Biochemist: A lone phenylalanine sits among the lysines, arginines and asparagines of a helical site on a DUF2573 domain-containing protein from Paenibacillus. The binder is an antibody Fv.

The target sequence: MTDNLSASFDALLEKYADLLTGHTDTATVEKVKMWALYNHMHKTMPNLTRHWNNANPEGKAAVRALFEEIKQMNEAHRANEGDEQ

The starting design: VH: QVQLVQSGGEVKKPGASVKVSCKASGYTIDKHVTSWVRQAPGQGLEWMGWIYDLYPEEKYAQKVQGRVSMTIDTHTSTANMELRSLRSDDTAVYYCAKIPEELLDGGDDNEDYVWGQGTTVTVSS VL: DVVMTQSPLSLPVTLGQPASISCRSSQSLLDSDGNIFLSWFQQRPGQSPRRLIYKGSNRDSGVPDRFSGSGSGTDFTLKISRVEAEDVGVYYCMQSYDLTFTFGGGTKVEIK

The two are predicted to dock like this:
Amino acid sequence: MTDNLSASFDALLEKYADLLTGHTDTATVEKVKMWALYNHMHKTMPNLTRHWNNANPEGKAAVRALFEEIKQMNEAHRANEGDEQ
Amino acid sequence: QVQLVQSGGEVKKPGASVKVSCKASGYTIDKHVTSWVRQAPGQGLEWMGWIYDLYPEEKYAQKVQGRVSMTIDTHTSTANMELRSLRSDDTAVYYCAKIPEELLDGGDDNEDYVWGQGTTVTVSS
Amino acid sequence: DVVMTQSPLSLPVTLGQPASISCRSSQSLLDSDGNIFLSWFQQRPGQSPRRLIYKGSNRDSGVPDRFSGSGSGTDFTLKISRVEAEDVGVYYCMQSYDLTFTFGGGTKVEIK
């Protein structure tokens, strides 16, 4: 019973990653999860992420790189949709 | 090197809208924060908002909240600010600026603060 | 709402003499990590603004060392040790503590 939500949500995340980036490999899905959660925390609790960034300059750089990577994958995916179906 | 070139001046009537454009060169506009500031004739600087298209994220000054939209077009390397329902007290020079992230997070970033040349918007009947 | 108050509004100065500009905020601009969210800008006549100082006391690139910023909490000062003709203009402090920005009213520096 409790595992039904977990399994269906994992499938939702894979579909979300597919629509966003064109990829469903485990590494990409995990990047999309982190990207989405950080984005939510930053928008709802900006003082939390601000404090974390100040205390973690390497973490701040890693999150910036993650967001750049997701944006690049999304742009590439949209360009390929124009060429395919 | 890093440069922001703004669109030309505009004359508008009350109730109209205006869109001010800001073309970036020497950097990737969507990976940096763009701030908008205005200055009415003979007056001080008034911050309007900023946009950071990477996350994406935007913040507007309370005074213009609801009338302003800010967007980034990565294909043309252009930031746009639209102000709707214009009033005569919206007459001002409008500036865009590339701003360092340290303004938002207090970090030790080494980015320059770079301003556009300004765009005069005149609102008159 | 952070309110920024500058004084004086007008500052006539003799060439080669020092100038001092005050800025006060309605709340502390110091965060729990010790960062100061206060910047100083210069606007020469007919030009776009230029940042001089960030984080209370750090000079921006290319800013002459005759400009210095000091202060903490709610009280901040910009000093020009020896005013030159090119220093004529309006000076603004700006807070960025709460992810919104507020400029002070400005201080006009003139050569008398």

How should I read what follows?

Structural biologist: Every structure and binding effect here is a computed estimate, plausible but unmeasured. Numbering runs sequentially along each chain, without an antibody scheme. Binder residues carry VH or VL, and all others belong to the target. Each trial is compared with the working design, meaning the best so far.

Biochemist: The first trial is VH L104E, in CDR-H3, where the leucine's backbone hydrogen-bonds to Arg50. What happens?

Structural biologist: Predicted affinity decreases, so leucine stays. The variant cannot be placed reliably on the target, leaving no new contacts to interpret. Perhaps the position needs a nonpolar side chain despite the nearby arginine.

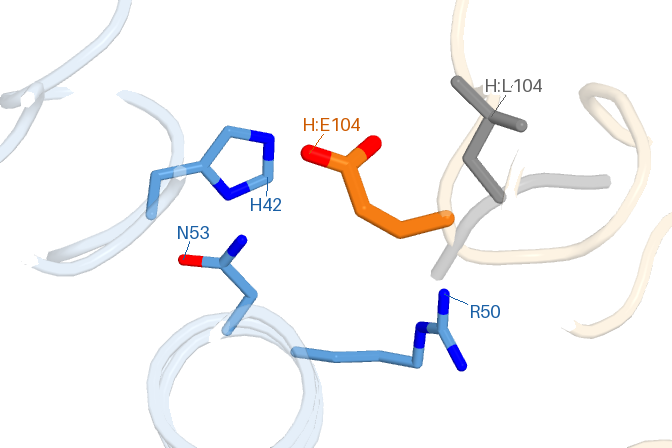
VH L104E, with the old side chain in gray, the new one in orange, and target His42, Arg50 and Asn53 in blue. Only one of the repeated predictions is pictured each time, with dashes for its possible hydrogen bonds; the text follows the consensus of the predictions, so the two can differ.

Biochemist: What about VH Y55I together with VL Y97F? VH Tyr55 in CDR-H2 rests against that phenylalanine, Phe67, and VL Tyr97 in CDR-L3 makes a backbone hydrogen bond to Arg50.

Structural biologist: The pair is predicted to stabilize the complex, and both enter the working design. Those contacts persist, and VH Lys31 gains a salt bridge to Glu68. Each change removes a hydroxyl, which may make burial easier, but neither can be credited alone.

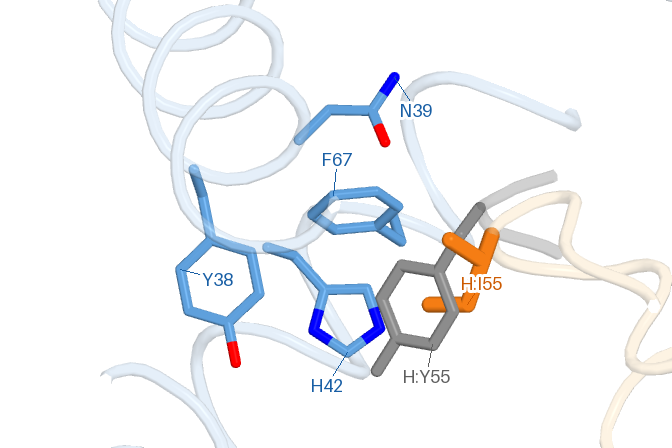
VH Y55I with target Tyr38, Asn39, His42 and Phe67.

Biochemist: In CDR-H1, VH His32 only grazes Arg64. What does VH H32E do?

Structural biologist: Predicted affinity is essentially unchanged, and histidine remains. The glutamate forms a salt bridge with Arg64, while VH Asp105 settles against Arg50. The attraction may only repay the cost of stripping water from the charges.

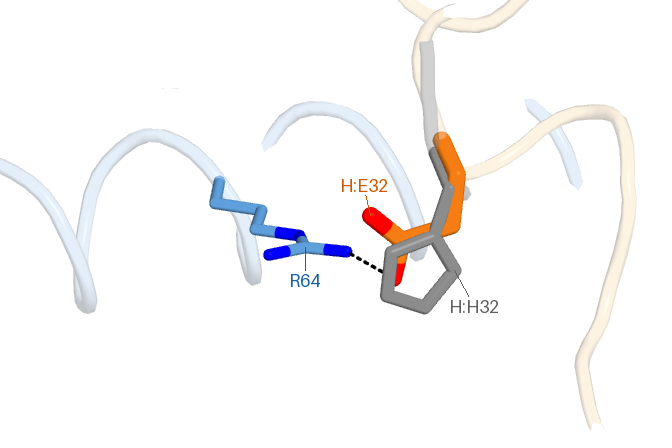
VH H32E beside target Arg64.

Biochemist: VH Leu54 lies against Phe67 and Glu68. How does VH L54N fare?

Structural biologist: It is predicted to destabilize the complex severely and is dropped. No dependable binding arrangement emerges. Asparagine is close to leucine in size but polar, so I suspect the face of Phe67 needs a hydrocarbon partner.

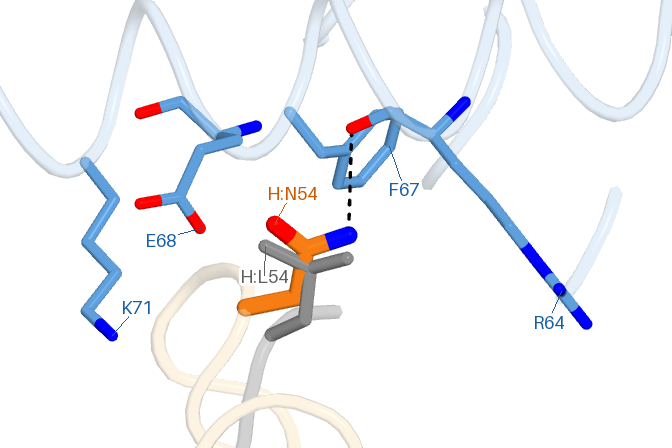
VH L54N with target Arg64, Phe67, Glu68 and Lys71.

Biochemist: Over in CDR-L1, VL Asn35 just brushes Asn54. What comes of VL N35D?

Structural biologist: Predicted affinity increases, and the change is carried forward. The aspartate hydrogen-bonds to Asn54, plausibly because a carboxylate is a stronger acceptor than an amide. CDR-H3 also gains backbone hydrogen bonds, from VH Leu103 to Arg50, VH Asp105 to Asn53 and VH Gly106 to Lys60, although VH Asp109 loses its salt bridge to Lys60. Part of the benefit may therefore be indirect.

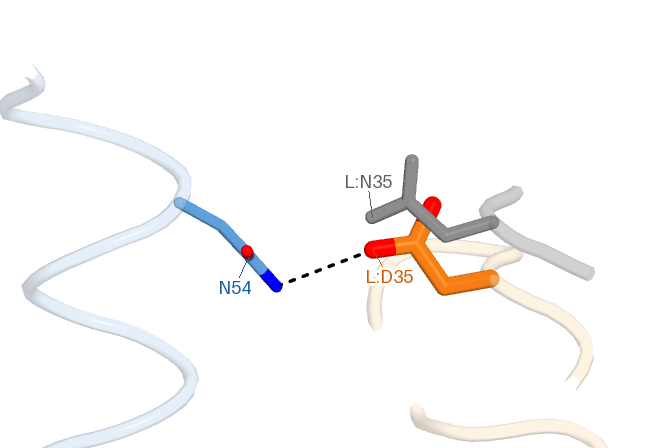
VL N35D beside target Asn54.

Biochemist: VH Ile55 now sits against Phe67. What follows from VH I55Q?

Structural biologist: A large decrease in predicted affinity, so isoleucine is kept. The bound geometry becomes too uncertain to describe. Tyrosine and isoleucine both offer Phe67 a substantial nonpolar surface, which a flexible, polar glutamine probably cannot match.

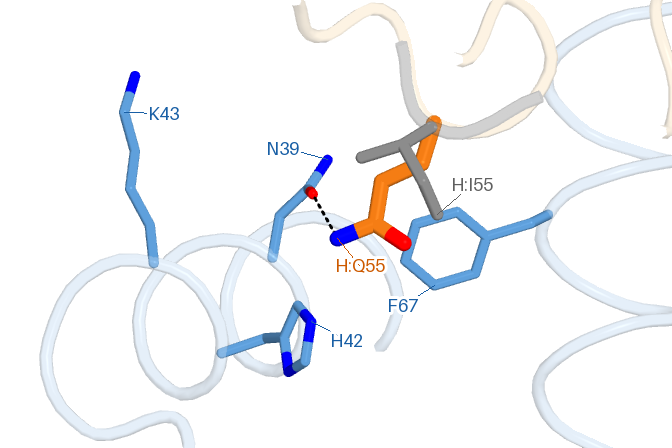
VH I55Q with target Asn39, His42, Lys43 and Phe67.

Biochemist: Its neighbor, VH Pro56, has a backbone hydrogen bond to Lys43. And with VH P56K?

Structural biologist: Predicted affinity decreases sharply, and proline stays. There is no trustworthy placement for this variant. Losing proline's rigidity may loosen CDR-H2, and a positive charge near Lys71 could add repulsion.

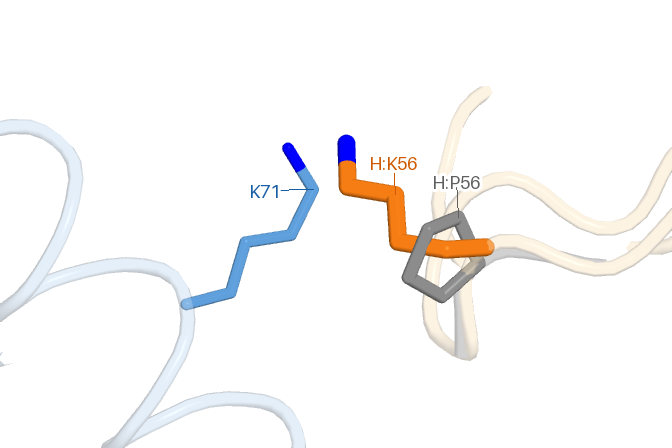
VH P56K, laid onto the earlier design's pose, with target Lys71.

Biochemist: The next trial combines VH D30S and VH K31R. VH Asp30 leans on Lys71 and forms a salt bridge with it, while VH Lys31 touches Glu68 and hydrogen-bonds to Arg64 through its backbone. What is the result?

Structural biologist: Together they are predicted to destabilize the complex, and neither is kept. The serine hardly reaches Lys71. The arginine retains the lysine's contacts and forms a salt bridge with Glu68, but brings its charge close to Arg64. VH Glu111 gains a salt bridge to Arg64, yet the CDR-H3 backbone bonds that arrived with VL N35D disappear. The lost Lys71 pairing or the repulsion could be responsible; this trial cannot separate them.

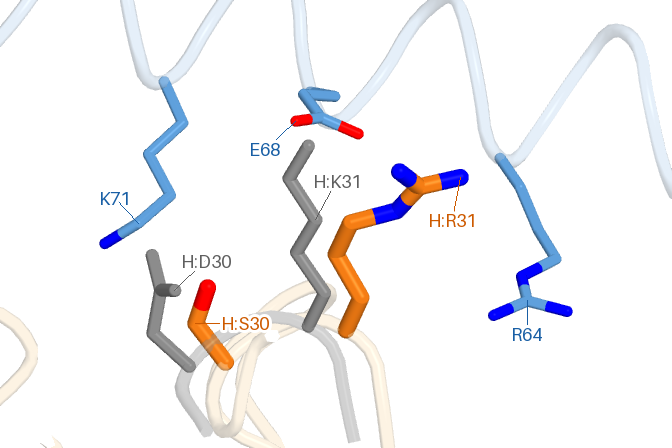
VH D30S and VH K31R with target Arg64, Glu68 and Lys71.

Biochemist: VH Gly106 hydrogen-bonds to Lys60 through its backbone. How about VH G106N?

Structural biologist: That decreases predicted affinity, so glycine remains. The asparagine lies against Asn54 and makes its backbone bond there instead. VH Tyr52 gains a hydrogen bond to Arg64, but those from VH Glu57 to His42, VH Leu103 to Arg50 and VH Gly107 to Asn54 are lost. Glycine may permit a loop shape that serves its neighbors better.

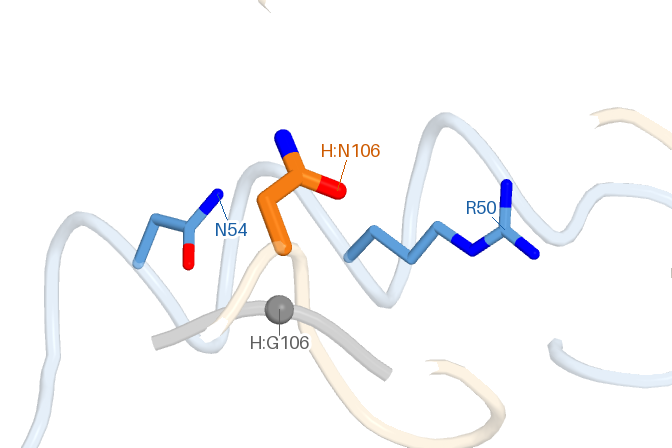
VH G106N with target Arg50 and Asn54.

Biochemist: Back at VH Leu54, still against Phe67 and Glu68, what does VH L54G do?

Structural biologist: The complex is predicted to be greatly destabilized, and leucine holds its place. No convincing bound structure results. Glycine removes the side chain and asparagine makes it polar, so both trials suggest a need for nonpolar bulk here.

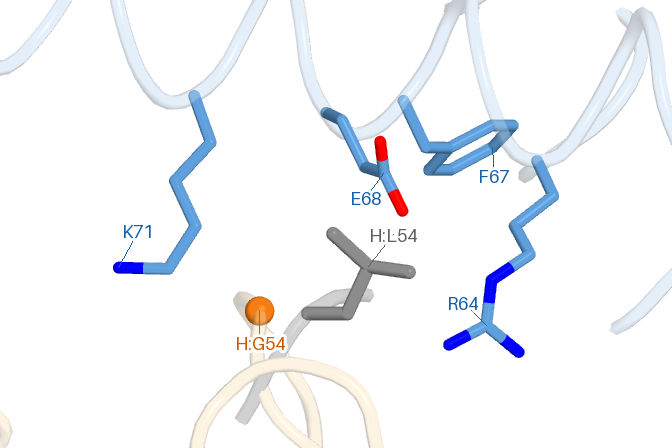
VH L54G, laid onto the earlier design's pose, with target Arg64, Phe67, Glu68 and Lys71.

Biochemist: In the working design, VH Leu104 now makes only glancing contact with Arg50. What about VH L104F?

Structural biologist: Predicted affinity holds about level, so the change is not adopted. The phenylalanine rests on His42, with backbone hydrogen bonds to His42 and Arg50. VH Glu57 trades its His42 bond for a salt bridge to Lys43, and VH Asp105 loses its bridge to Lys60. Gains and losses may cancel. The position seems to accept either hydrophobic residue more readily than glutamate.

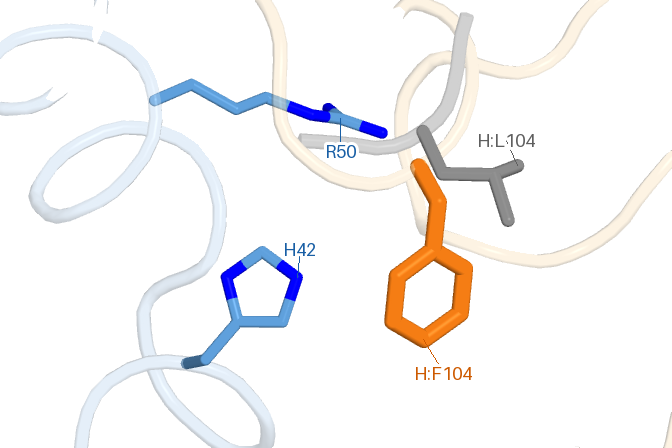
VH L104F with target His42 and Arg50.

Biochemist: VL Asp31 in CDR-L1 scarcely meets Asn54. What happens with VL D31L?

Structural biologist: Predicted affinity increases greatly, and the leucine joins the working design. It nestles against Asn47, Arg50 and His51. Polar residues still offer surfaces for packing, such as arginine's methylene groups and histidine's ring. Leucine probably covers these without the cost of burying a charge.

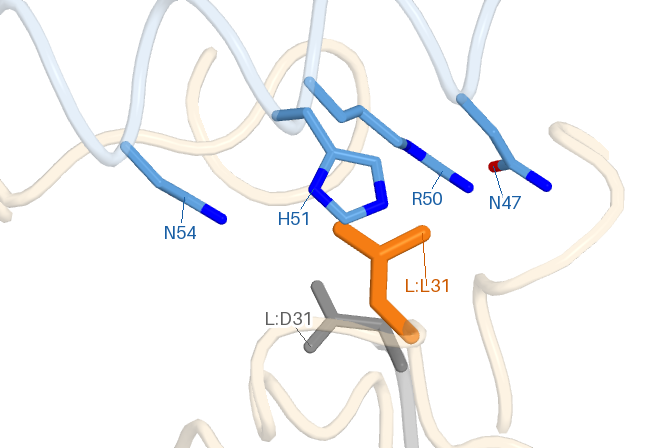
VL D31L with target Asn47, Arg50, His51 and Asn54.

Biochemist: By now VH Pro56 only skims Lys43. How does VH P56M turn out?

Structural biologist: It is predicted to destabilize the complex, so proline is retained. Methionine reaches Leu20, Trp35 and Asn74, and VH Leu104 gains a backbone bond to His42, while VH Glu57 exchanges its His42 bond for a Lys43 salt bridge. The added packing does not explain the result. Since lysine also fares badly, proline's value may lie in shaping the loop.

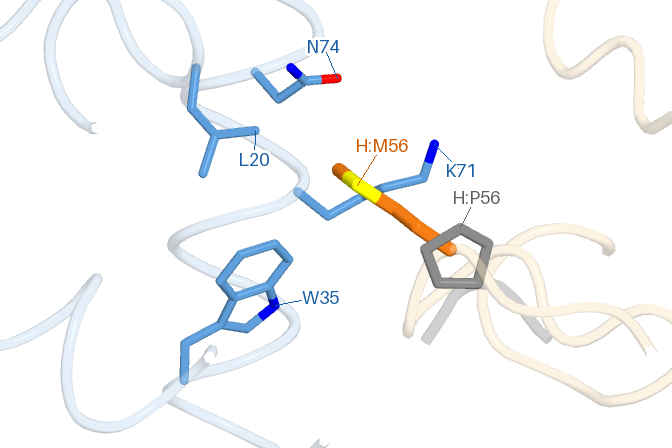
VH P56M with target Leu20, Trp35, Lys71 and Asn74.

Biochemist: VL Phe37 lies against Arg50. What is the effect of VL F37E?

Structural biologist: Predicted affinity decreases, and phenylalanine stays. Glutamate keeps contact with Arg50 and adds a salt bridge. However, VL Leu31 loses touch with Asn47, VH Leu104 loses its backbone bond to Arg50, and VH Glu101 loses its salt bridge to Lys60. The ring may support the packing around Arg50 better than an opposite charge does.

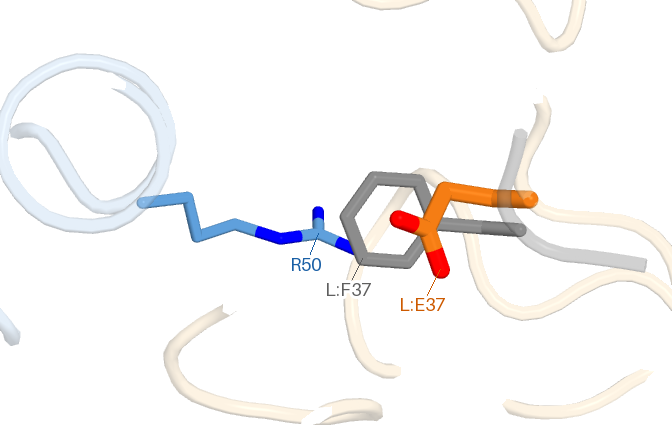
VL F37E beside target Arg50.

Biochemist: VH Gly107 has a backbone hydrogen bond to Asn54. What does VH G107Y give?

Structural biologist: A decrease in predicted affinity, leaving the working design as it is. Tyrosine spreads across Asn53, Pro57 and Lys60, but the hydrogen bonds from VH Gly106 to Lys60 and VH Glu57 to His42 vanish. As at the neighboring glycine, a side chain may cost more in loop geometry than it earns in contact.

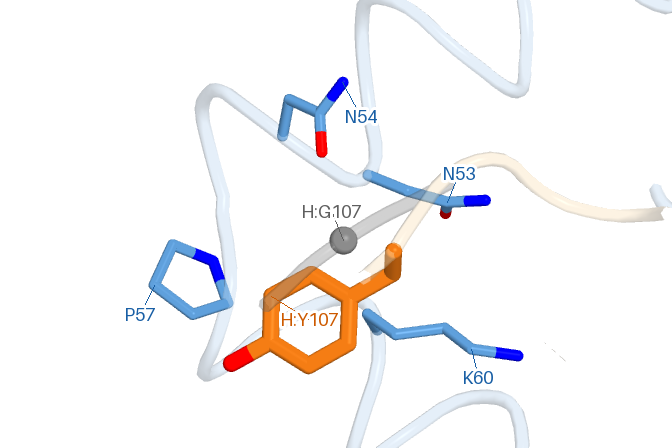
VH G107Y with target Asn53, Asn54, Pro57 and Lys60.

Biochemist: VH Leu103 hydrogen-bonds to Arg50 through its backbone. And VH L103A?

Structural biologist: That is predicted to destabilize the complex strongly, so leucine is kept. Alanine makes no lasting contact with the target. The VH Asp105 backbone bond shifts from Asn53 to Asn54, and VH Gly106 lets go of Lys60, although VH Asp105 and VL Leu99 gain contact with Arg50. Alanine has the same backbone groups, so I infer that the leucine side chain braces CDR-H3.

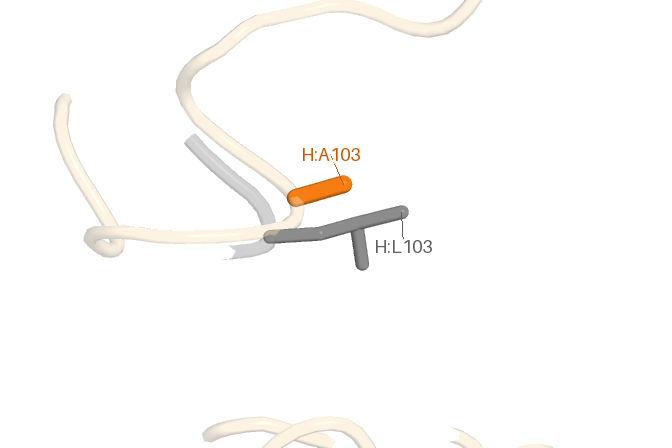
VH L103A, with no target residue close enough to be drawn.

Biochemist: Which design comes out best overall?

Structural biologist: The one carrying VH Y55I with VL D31L, VL N35D and VL Y97F. Its predicted affinity is far higher than the starting design's, though confidence in the modelled interface is only moderate.

Its sequence: VH: QVQLVQSGGEVKKPGASVKVSCKASGYTIDKHVTSWVRQAPGQGLEWMGWIYDLIPEEKYAQKVQGRVSMTIDTHTSTANMELRSLRSDDTAVYYCAKIPEELLDGGDDNEDYVWGQGTTVTVSS VL: DVVMTQSPLSLPVTLGQPASISCRSSQSLLLSDGDIFLSWFQQRPGQSPRRLIYKGSNRDSGVPDRFSGSGSGTDFTLKISRVEAEDVGVYYCMQSFDLTFTFGGGTKVEIK

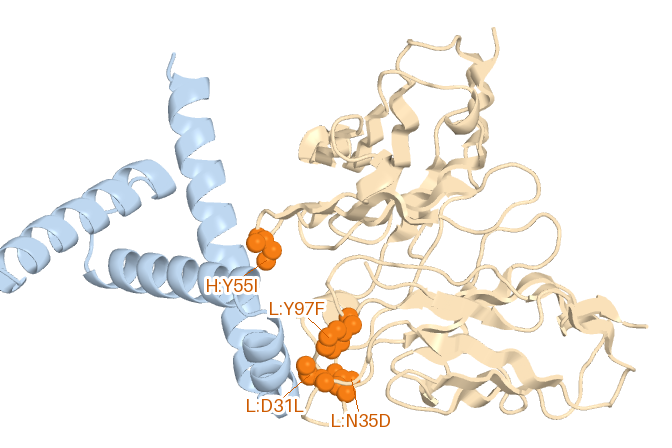
The whole final complex, with the target in pale blue, the binder in pale orange, and side chains that differ from the start as orange spheres.

Biochemist: So what does this target want from a binder?

Structural biologist: The predictions favor nonpolar packing in two areas. Phe67 is covered by VH Leu54 and VH Ile55. The surface around Asn47, Arg50 and His51 takes VL Leu31, the change with the largest predicted gain, with the ring of VL Phe37 against Arg50.

Around these, they favor an acceptor for Asn54, supplied by VL Asp35. The best design also keeps acidic partners for the basic residues: VH Asp30 and VH Asp53 for Lys71, VH Glu101 for Lys60 and Arg64, and VH Asp105 for Lys60, though none is tested alone. Loop shape appears to depend on VH Pro56, VH Leu103, VH Gly106 and VH Gly107, while VH position 104 accepts leucine or phenylalanine.

The predictions argue against polar replacements facing Phe67, trimming VH Leu54 or VH Leu103, swapping hydrophobic residues near Arg50 for glutamate, and replacing that proline or those glycines to reach more surface. An extra salt bridge or a wider contact is not enough by itself to increase predicted affinity.